Side chains at the interface of a minibinder and a flavin reductase-like protein

The target is a flavin reductase-like domain-containing protein, and the sequence used here may represent just one domain of it.

Target sequence: MDQACISAVLDKMDFEVFVLTAADGGRRNGQIVSWVMPATIVPQVPRLLVGVGRMTYTRELIEASRKFALNLLGEDQWPWVPHFGFRSGRDVDKFATVPFEHGVTGSPLLPGVVGHLECQVRAALDAGAHLFYLADVLEVKLVSDREPLRLHQLSEVLPPEEMATMRRLLEQDIPRHMSLL

The binder is a helical minibinder of 92 residues, which starts as: SEQDRFDTPEEFAPYFQKRADGYIEALRAAKSEKRRRRLIAAALNTILQDLEDPSPETLDAMEELLDAMLEAGDPDSREWIRAMKRAVASKR

This is the structural model for those sequences.
């Protein structure tokens, strides 16, 4: 299989950037995800499919609570990408410096984002390095008129140091993910 | 964290103050909502990078910058800026 061709095709795909949040008991965390898609077209039965790294702290919280929230980031909210994406919530409370409210799921809801989607896990598909959660949407709120932040925009909006850090972390993750496949 | 580039907090604080002053000047000169939002995002990121263990002088500069962001008057960023002000105050 031509790995360069695979990368060339997949790199054409662009995704919205979310902070995935979860809470269980007194614990809470958030992380960056972008593999989010609708799983129905029926407005009365909204469902989502969400990819989450197998080894993440947020996934552990979702397994315990069976609930989570998705916070769709606006274009100018890119500072939350390094904040939620470059550090493990096992080591620090990422919400010590970030405002939030608890939703009906108990999951943190971030202010000023495009919207909130609060979800309950219905099923999970094991893809090896990721779990894909099929989830029912319990609550939804359109929060602002911001344009969504997209993954391809990050090279333009992140400071060069933060972009370099993101690339280094992704490169470190590849061999670790391969070991799970 | 840019503070890690310096041997002491006393050496970092003037560096941070200079950056904060630059943002404050740019915010006061900004003529559009898009420019203000972009500057606020960059300024908030600068504060977030160095909030773990800031010196009192760096905290002072952070508060000055946050106040200038509030004065710039972006309604959609106001709640985030106020939360950051509380976080900075809690580090004293």
């Amino acid at each position: 299989m031509d790995q360069a061709c695979i990368s060339a095709v997949l790199d054409k795909m662009d995704f919205e950037v979310f902070v995935l949040t979860a809470a269980d008991g007194g614990r809470r965390n958030g992380q960056i995800v972008s593999w989010v898609m609708p799983a129905t077209i029926v407005p009365q039965v909204p469902r989502l499919l969400v990819g989450v790294g197998r080894m993440t702290y947020t996934r552990e919280l979702i397994e315990a609570s069976r609930k989570f929230a998705l916070n769709l980031l606006g274009e100018d909210q890119w500072p939350w990408v390094p904040h939620f994406g470059f550090r493990s919530g096992r080591d620090v409370d990422k919400f010590a410096t970030v405002p939030f409210e608890h939703g009906v799921t108990g999951s943190p809801l971030l202010p000023g984002v495009v919207g909130h989607l609060e979800c309950q896990v219905r099923a999970a598909l094991d893809a090896g390095a990721h779990l894909f959660y099929l989830a029912d949407v319990l609550e939804v709120k359109l929060v602002s008129d911001r344009e969504p932040l997209r993954l391809h925009q990050l090279s333009e909006v992140l400071p060069p140091e933060e972009m370099a850090t993101m690339r280094r972390l992704l490169e470190q993750d590849i061999p670790r993910h391969m070991s799970l496949l | 964290s840019e503070q890690d580039r310096f041997d002491t907090p006393e050496e970092f604080a003037p560096y941070f103050q200079k950056r904060a002053d630059g943002y404050i000047e740019a915010l006061r000169a900004a003529k559009s909502e898009k420019r203000r939002r972009r500057l606020i995002a960059a300024a908030l990121n600068t504060i977030l990078q160095d909030l773990e263990d800031p010196s009192p002088e760096t905290l002072d500069a952070m508060e000055e910058l946050l106040d200038a962001m509030l004065e710039a008057g972006d309604p959609d960023s106001r709640e985030w800026i106020r939360a950051m002000k509380r976080a900075v105050a809690s580090k004293r």

The site centers on a helical stretch of the target containing Trp78, Pro79 and Trp80. Around it lie loops bearing Asp76, Thr97, Pro99, Pro111, Asp145 and Arg146, and a helix bearing Glu161 and Glu162. The binder faces this surface mainly with helices 2 and 4. Note that both chains have an Asp76 and a Trp80.

All structures and binding outcomes here are computed predictions, with no experiment behind them. Each variant is compared with the parent sequence, meaning the best design so far.

If we introduce Ala41Gly, what we see is looser predicted binding. In the parent sequence, Ala41 on binder helix 2 rests against target Trp78 and Pro79; with glycine, the binder cannot be placed with confidence. Glycine removes a methyl group and tends to destabilize helices, and either effect could be responsible. We keep alanine.

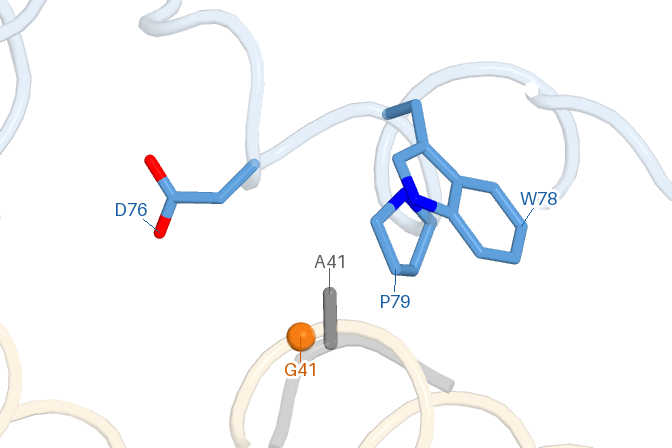
Ala41Gly, with the old side chain in gray, the new residue in orange, and target Asp76, Trp78 and Pro79 in blue. Only one of the repeated predictions is pictured each time, with dashes for its possible hydrogen bonds; a bond that most other predictions lack is treated as absent in the text.

Next is Asp74Glu, a large predicted improvement on the parent sequence. Asp74, in a binder loop, sits near the like charge of target Asp76, whereas the longer glutamate has no persistent target contact. Binder Arg37 gains a salt bridge to target Asp76, binder Leu48 and Met84 meet target Trp80 and Pro99 respectively, and binder Asp76 is no longer near target Asp145. The likely lesson is that repositioning a charge can relieve repulsion and let the interface settle. Glu74 is carried forward.

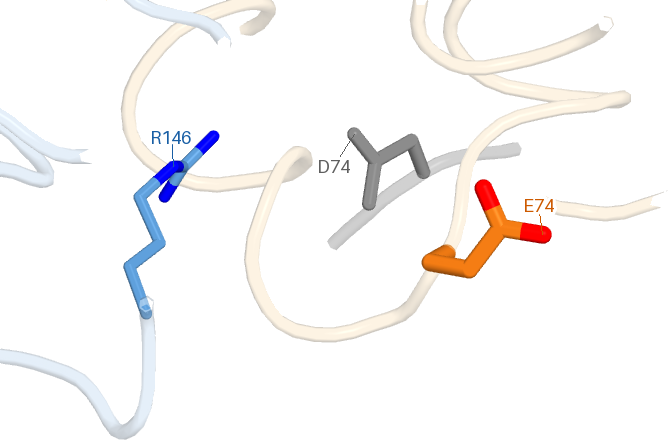
Asp74Glu, shown with target Arg146.

Versus the parent sequence, the Ala83Gly variant is predicted to be the weaker binder. Ala83 on binder helix 4 lies against target Pro99 and Pro111, while glycine only grazes Pro99. Among other shifts, binder Arg37 loses its salt bridge and binder Asp76 again approaches target Asp145. The methyl group probably helps seat the helix against the proline rings, and it stays.

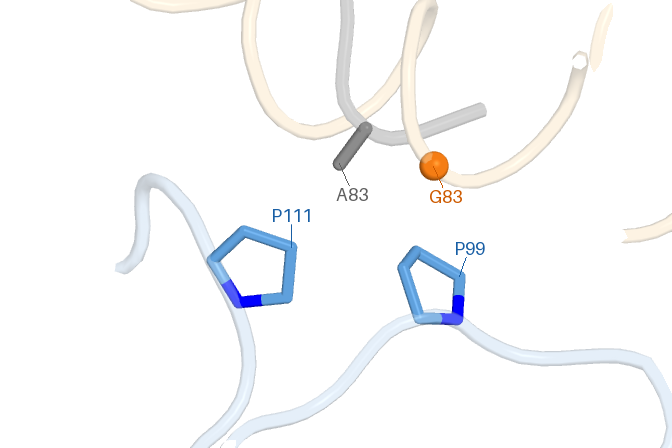
Ala83Gly, shown with target Pro99 and Pro111.

Applied together to the parent sequence, Ala42Ser and Asn45Tyr are predicted to favor binding. Both lie on binder helix 2, where residue 42 only brushes target Trp78 before and after. Tyr45 keeps the asparagine's contacts with target Trp78 and Pro79, extends to Pro82 and Glu162, and hydrogen bonds to Glu162, which loses its bond to binder Gln49. A broad ring tipped with a hydroxyl suits a nonpolar patch with an acidic rim, but neither substitution is tested alone, so we cannot assign the credit. Both are carried forward.

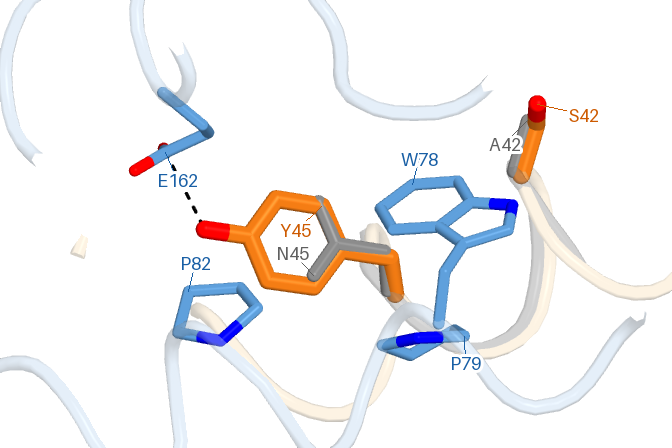
Asn45Tyr and Ala42Ser, shown with target Trp78, Pro79, Pro82 and Glu162.

If we introduce Pro56Leu, predicted binding holds about steady. This position on binder helix 3 has no lasting contact with the target as either residue, so the leucine presumably finds nothing there to pack against. The parent sequence stands.

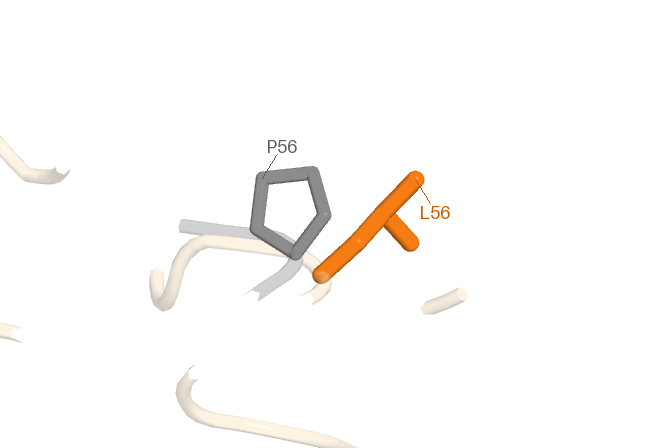
Pro56Leu, with no target residue near enough to draw.

The next entry pairs Arg37Lys with Glu52Leu, for essentially no predicted change. On binder helix 2, Arg37 forms a salt bridge with target Asp76 but also lies near the like charge of target Arg146; lysine scarcely reaches Asp76. In a binder loop, residue 52 trades a salt bridge with target Arg87 for packing against Thr97. Gains and losses may cancel, or these bridges may contribute little. Neither substitution is kept.

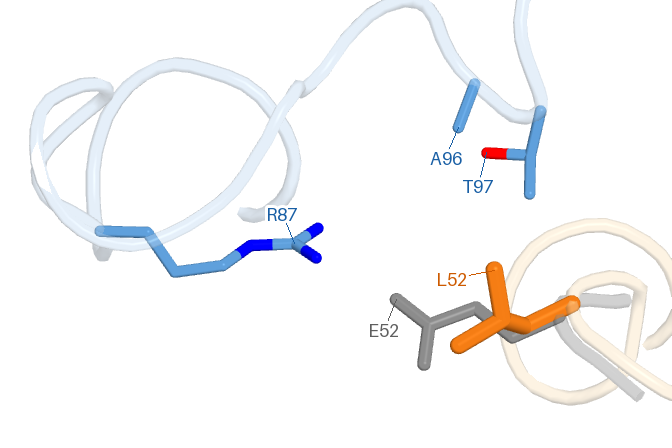
Glu52Leu, shown with target Arg87, Ala96 and Thr97.

Compared with the parent sequence, the Arg37Glu variant is expected to bind more weakly. Reversing the charge removes the salt bridge to target Asp76 and leaves residue 37 without a stable partner. Binder Ala41 also loses contact with target Pro79, and binder Ser77 loses its hydrogen bond to target Arg146. Since the preceding variant gives up the same bridge without apparent cost, the likelier problem is bringing an acid toward target Asp76. Arginine remains.

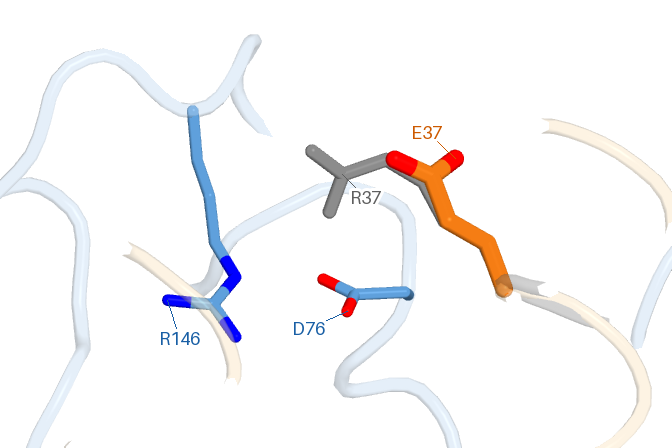
Arg37Glu, shown with target Asp76 and Arg146.

Applied to the parent sequence, Arg82Glu is roughly neutral for modelled binding. Although it lies on binder helix 4, neither side chain engages the target consistently, which probably explains why this charge reversal is tolerated. Binder Asp76 gains packing against target Arg146 without evident benefit, and the substitution is not kept.

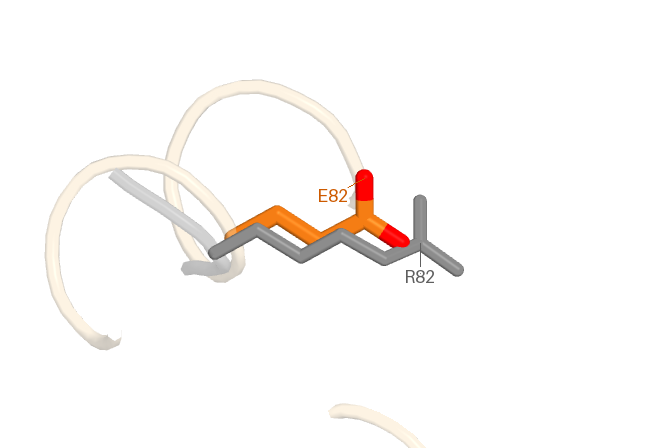
Arg82Glu, with no target residue within drawing distance.

If we introduce Arg37Lys alone, we see much the same predicted binding. The salt bridge to target Asp76 dwindles to a glancing contact, and binder Ser77 loses its hydrogen bond to target Arg146. Neither interaction therefore seems essential, at least while position 37 stays positive. We continue with arginine.

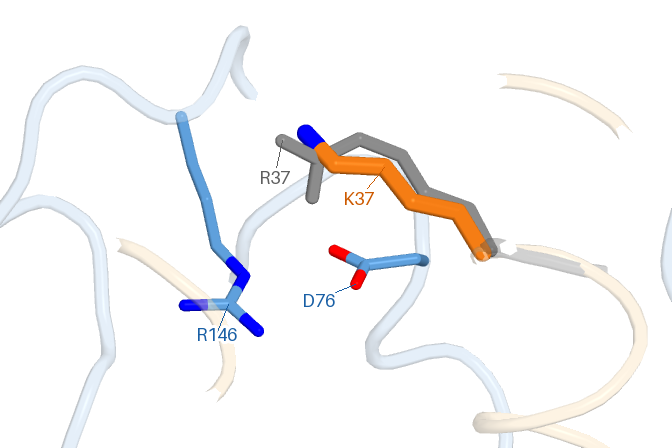
Arg37Lys, shown with target Asp76 and Arg146.

Next comes Pro14Ala, a predicted regression from the parent sequence. Neither residue at this position on binder helix 1 holds a contact with the target, so the contacts do not explain the result. An effect on the binder's own shape is possible. Proline stays.

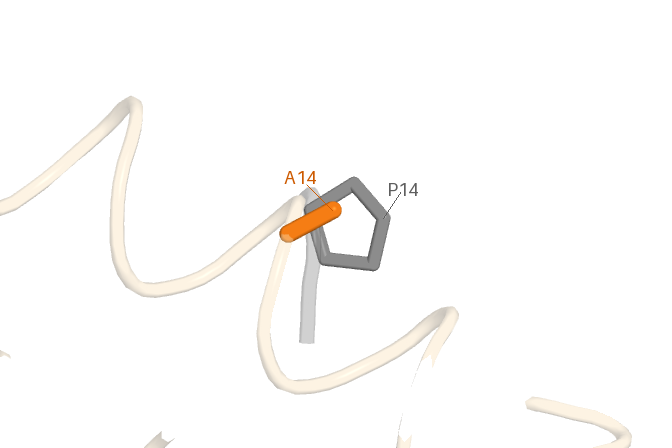
Pro14Ala, with no target residue close enough to show.

Versus the parent sequence, the Trp80Ser variant is predicted to be a far weaker binder. The tryptophan on binder helix 4 spreads across target Asp76, Gln77, Pro79 and Trp80. With serine, no reliable arrangement of the complex emerges. A small polar side chain cannot cover the same surface, which suggests that the indole ring anchors the interface. We retain it.

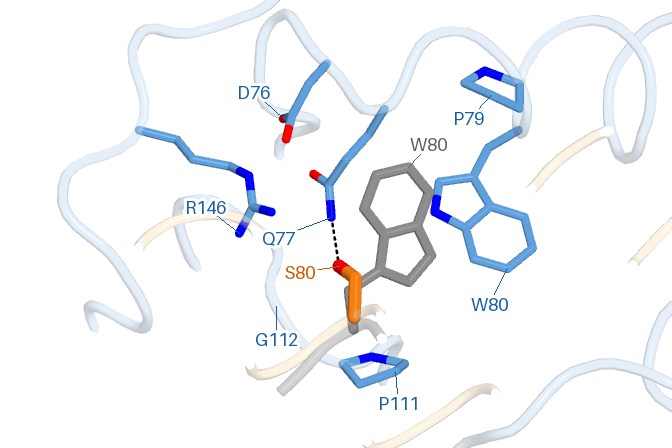
Binder Trp80Ser, shown with target residues including Asp76, Gln77, Pro79 and Trp80.

Made in the parent sequence, Glu79Leu strongly disfavors predicted binding. Glu79 on binder helix 4 lies against target Pro111 and Gly112, and leucine fails to maintain either contact. The salt bridge from binder Arg37 and the hydrogen bond from binder Ser77 also go, though Arg37Lys loses both harmlessly. A plausible reading is that this target loop offers polar backbone groups that suit a carboxylate better than a hydrocarbon. Glutamate stays.

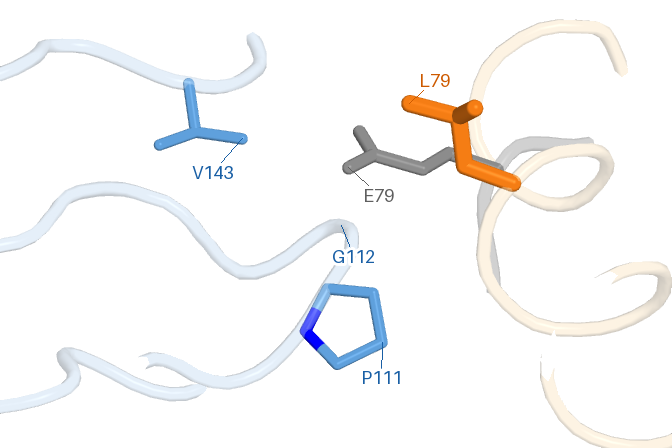
Glu79Leu, shown with target Pro111, Gly112 and Val143.

If we introduce Ala41Gly and Asp76Asn together, we see much looser predicted binding. Binder residue 41 goes from packing against target Trp78 and Pro79 to merely skimming them. On binder helix 4, Asn76 keeps the backbone hydrogen bond to target Arg146, packs against that residue, and removes a like charge near target Asp145. Binder Arg37, meanwhile, loses its salt bridge. Ala41Gly is unfavorable alone in an earlier parent, making it a suspect, but the effect of Asp76Asn is not isolated. Both are dropped.

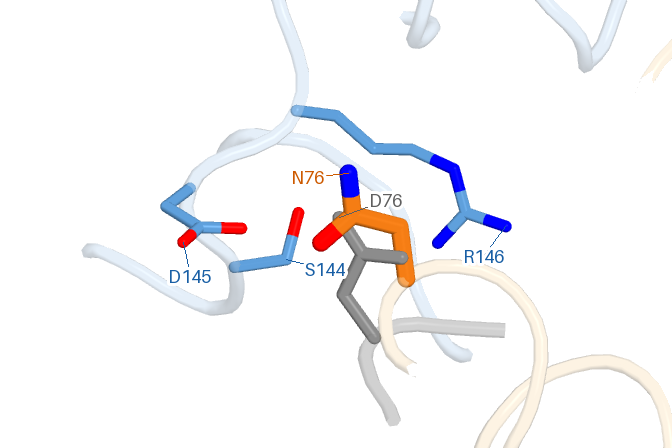
Binder Asp76Asn, shown with target Ser144, Asp145 and Arg146.

The next entry is Leu44Met, a predicted improvement on the parent sequence. Leu44 on binder helix 2 has no sustained target contact, and methionine only just reaches target Pro79. Its neighbors shift: binder Ala41 exchanges target Pro79 for Asp76, and binder Tyr45 exchanges target Pro82 for Pro159. The direct contact seems too slight to explain the gain, so the flexible side chain may act by letting the helix sit differently. Met44 is carried forward.

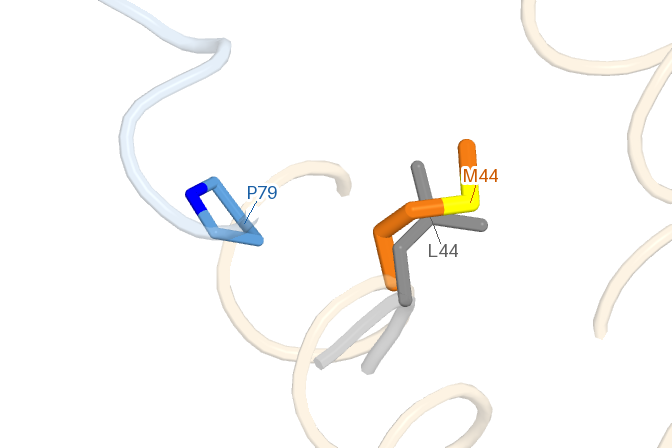
Leu44Met, shown with target Pro79.

Against this parent sequence, the Leu48Ile variant is expected to be the stronger binder. Leu48 on binder helix 2 contacts target Pro79 and Trp80, whereas isoleucine contacts Trp80 and His83. Binder Met84 now also reaches target Trp80, while binder Trp80 loses contact with target Asp76. Leucine and isoleucine are the same size but branch differently, so the benefit probably comes from shape. Ile48 is kept.

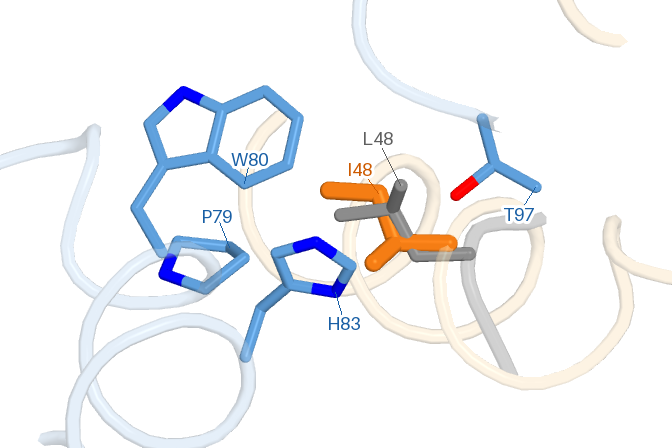
Leu48Ile, shown with target Pro79, Trp80, His83 and Thr97.

The best design overall carries Ala42Ser, Leu44Met, Asn45Tyr, Leu48Ile and Asp74Glu. Its interface is modelled with confidence, and it is predicted to bind far better than the starting design.

Final sequence: SEQDRFDTPEEFAPYFQKRADGYIEALRAAKSEKRRRRLIASAMYTIIQDLEDPSPETLDAMEELLDAMLEAGEPDSREWIRAMKRAVASKR

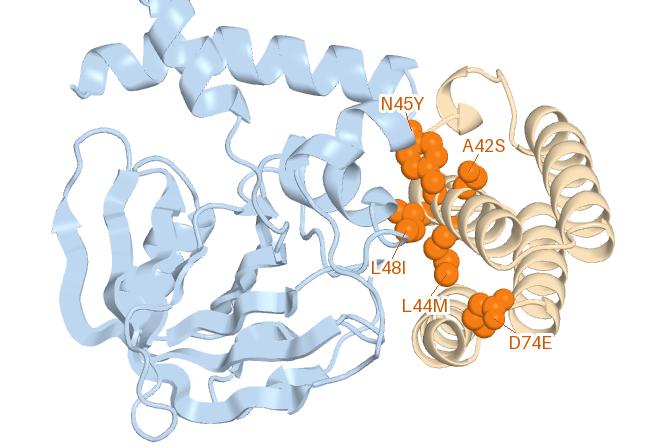
The whole final complex, with the target in pale blue, the binder in pale orange, and side chains that differ from the start as orange spheres.

For this target, the predictions favor two binder helices fitted closely around the tryptophans and prolines of the site. On helix 2, they favor alanine at 41, methionine at 44, isoleucine at 48, and at 45 a tyrosine, tested only alongside Ser42, that can both pack and hydrogen bond to target Glu162. On helix 4, they favor the large ring of Trp80 and the methyl group of Ala83, with Met84 adding nonpolar contact.

Around that core, the predictions favor glutamate at binder position 79, which in the final model hydrogen bonds to the backbone of target Gly112. They also favor glutamate over aspartate at binder position 74, and either arginine or lysine at 37. The binder changes they argue against are glycine at 41 or 83, a small polar residue at 80, leucine at 79, alanine in place of Pro14, and acidic side chains placed close to the target's Asp76.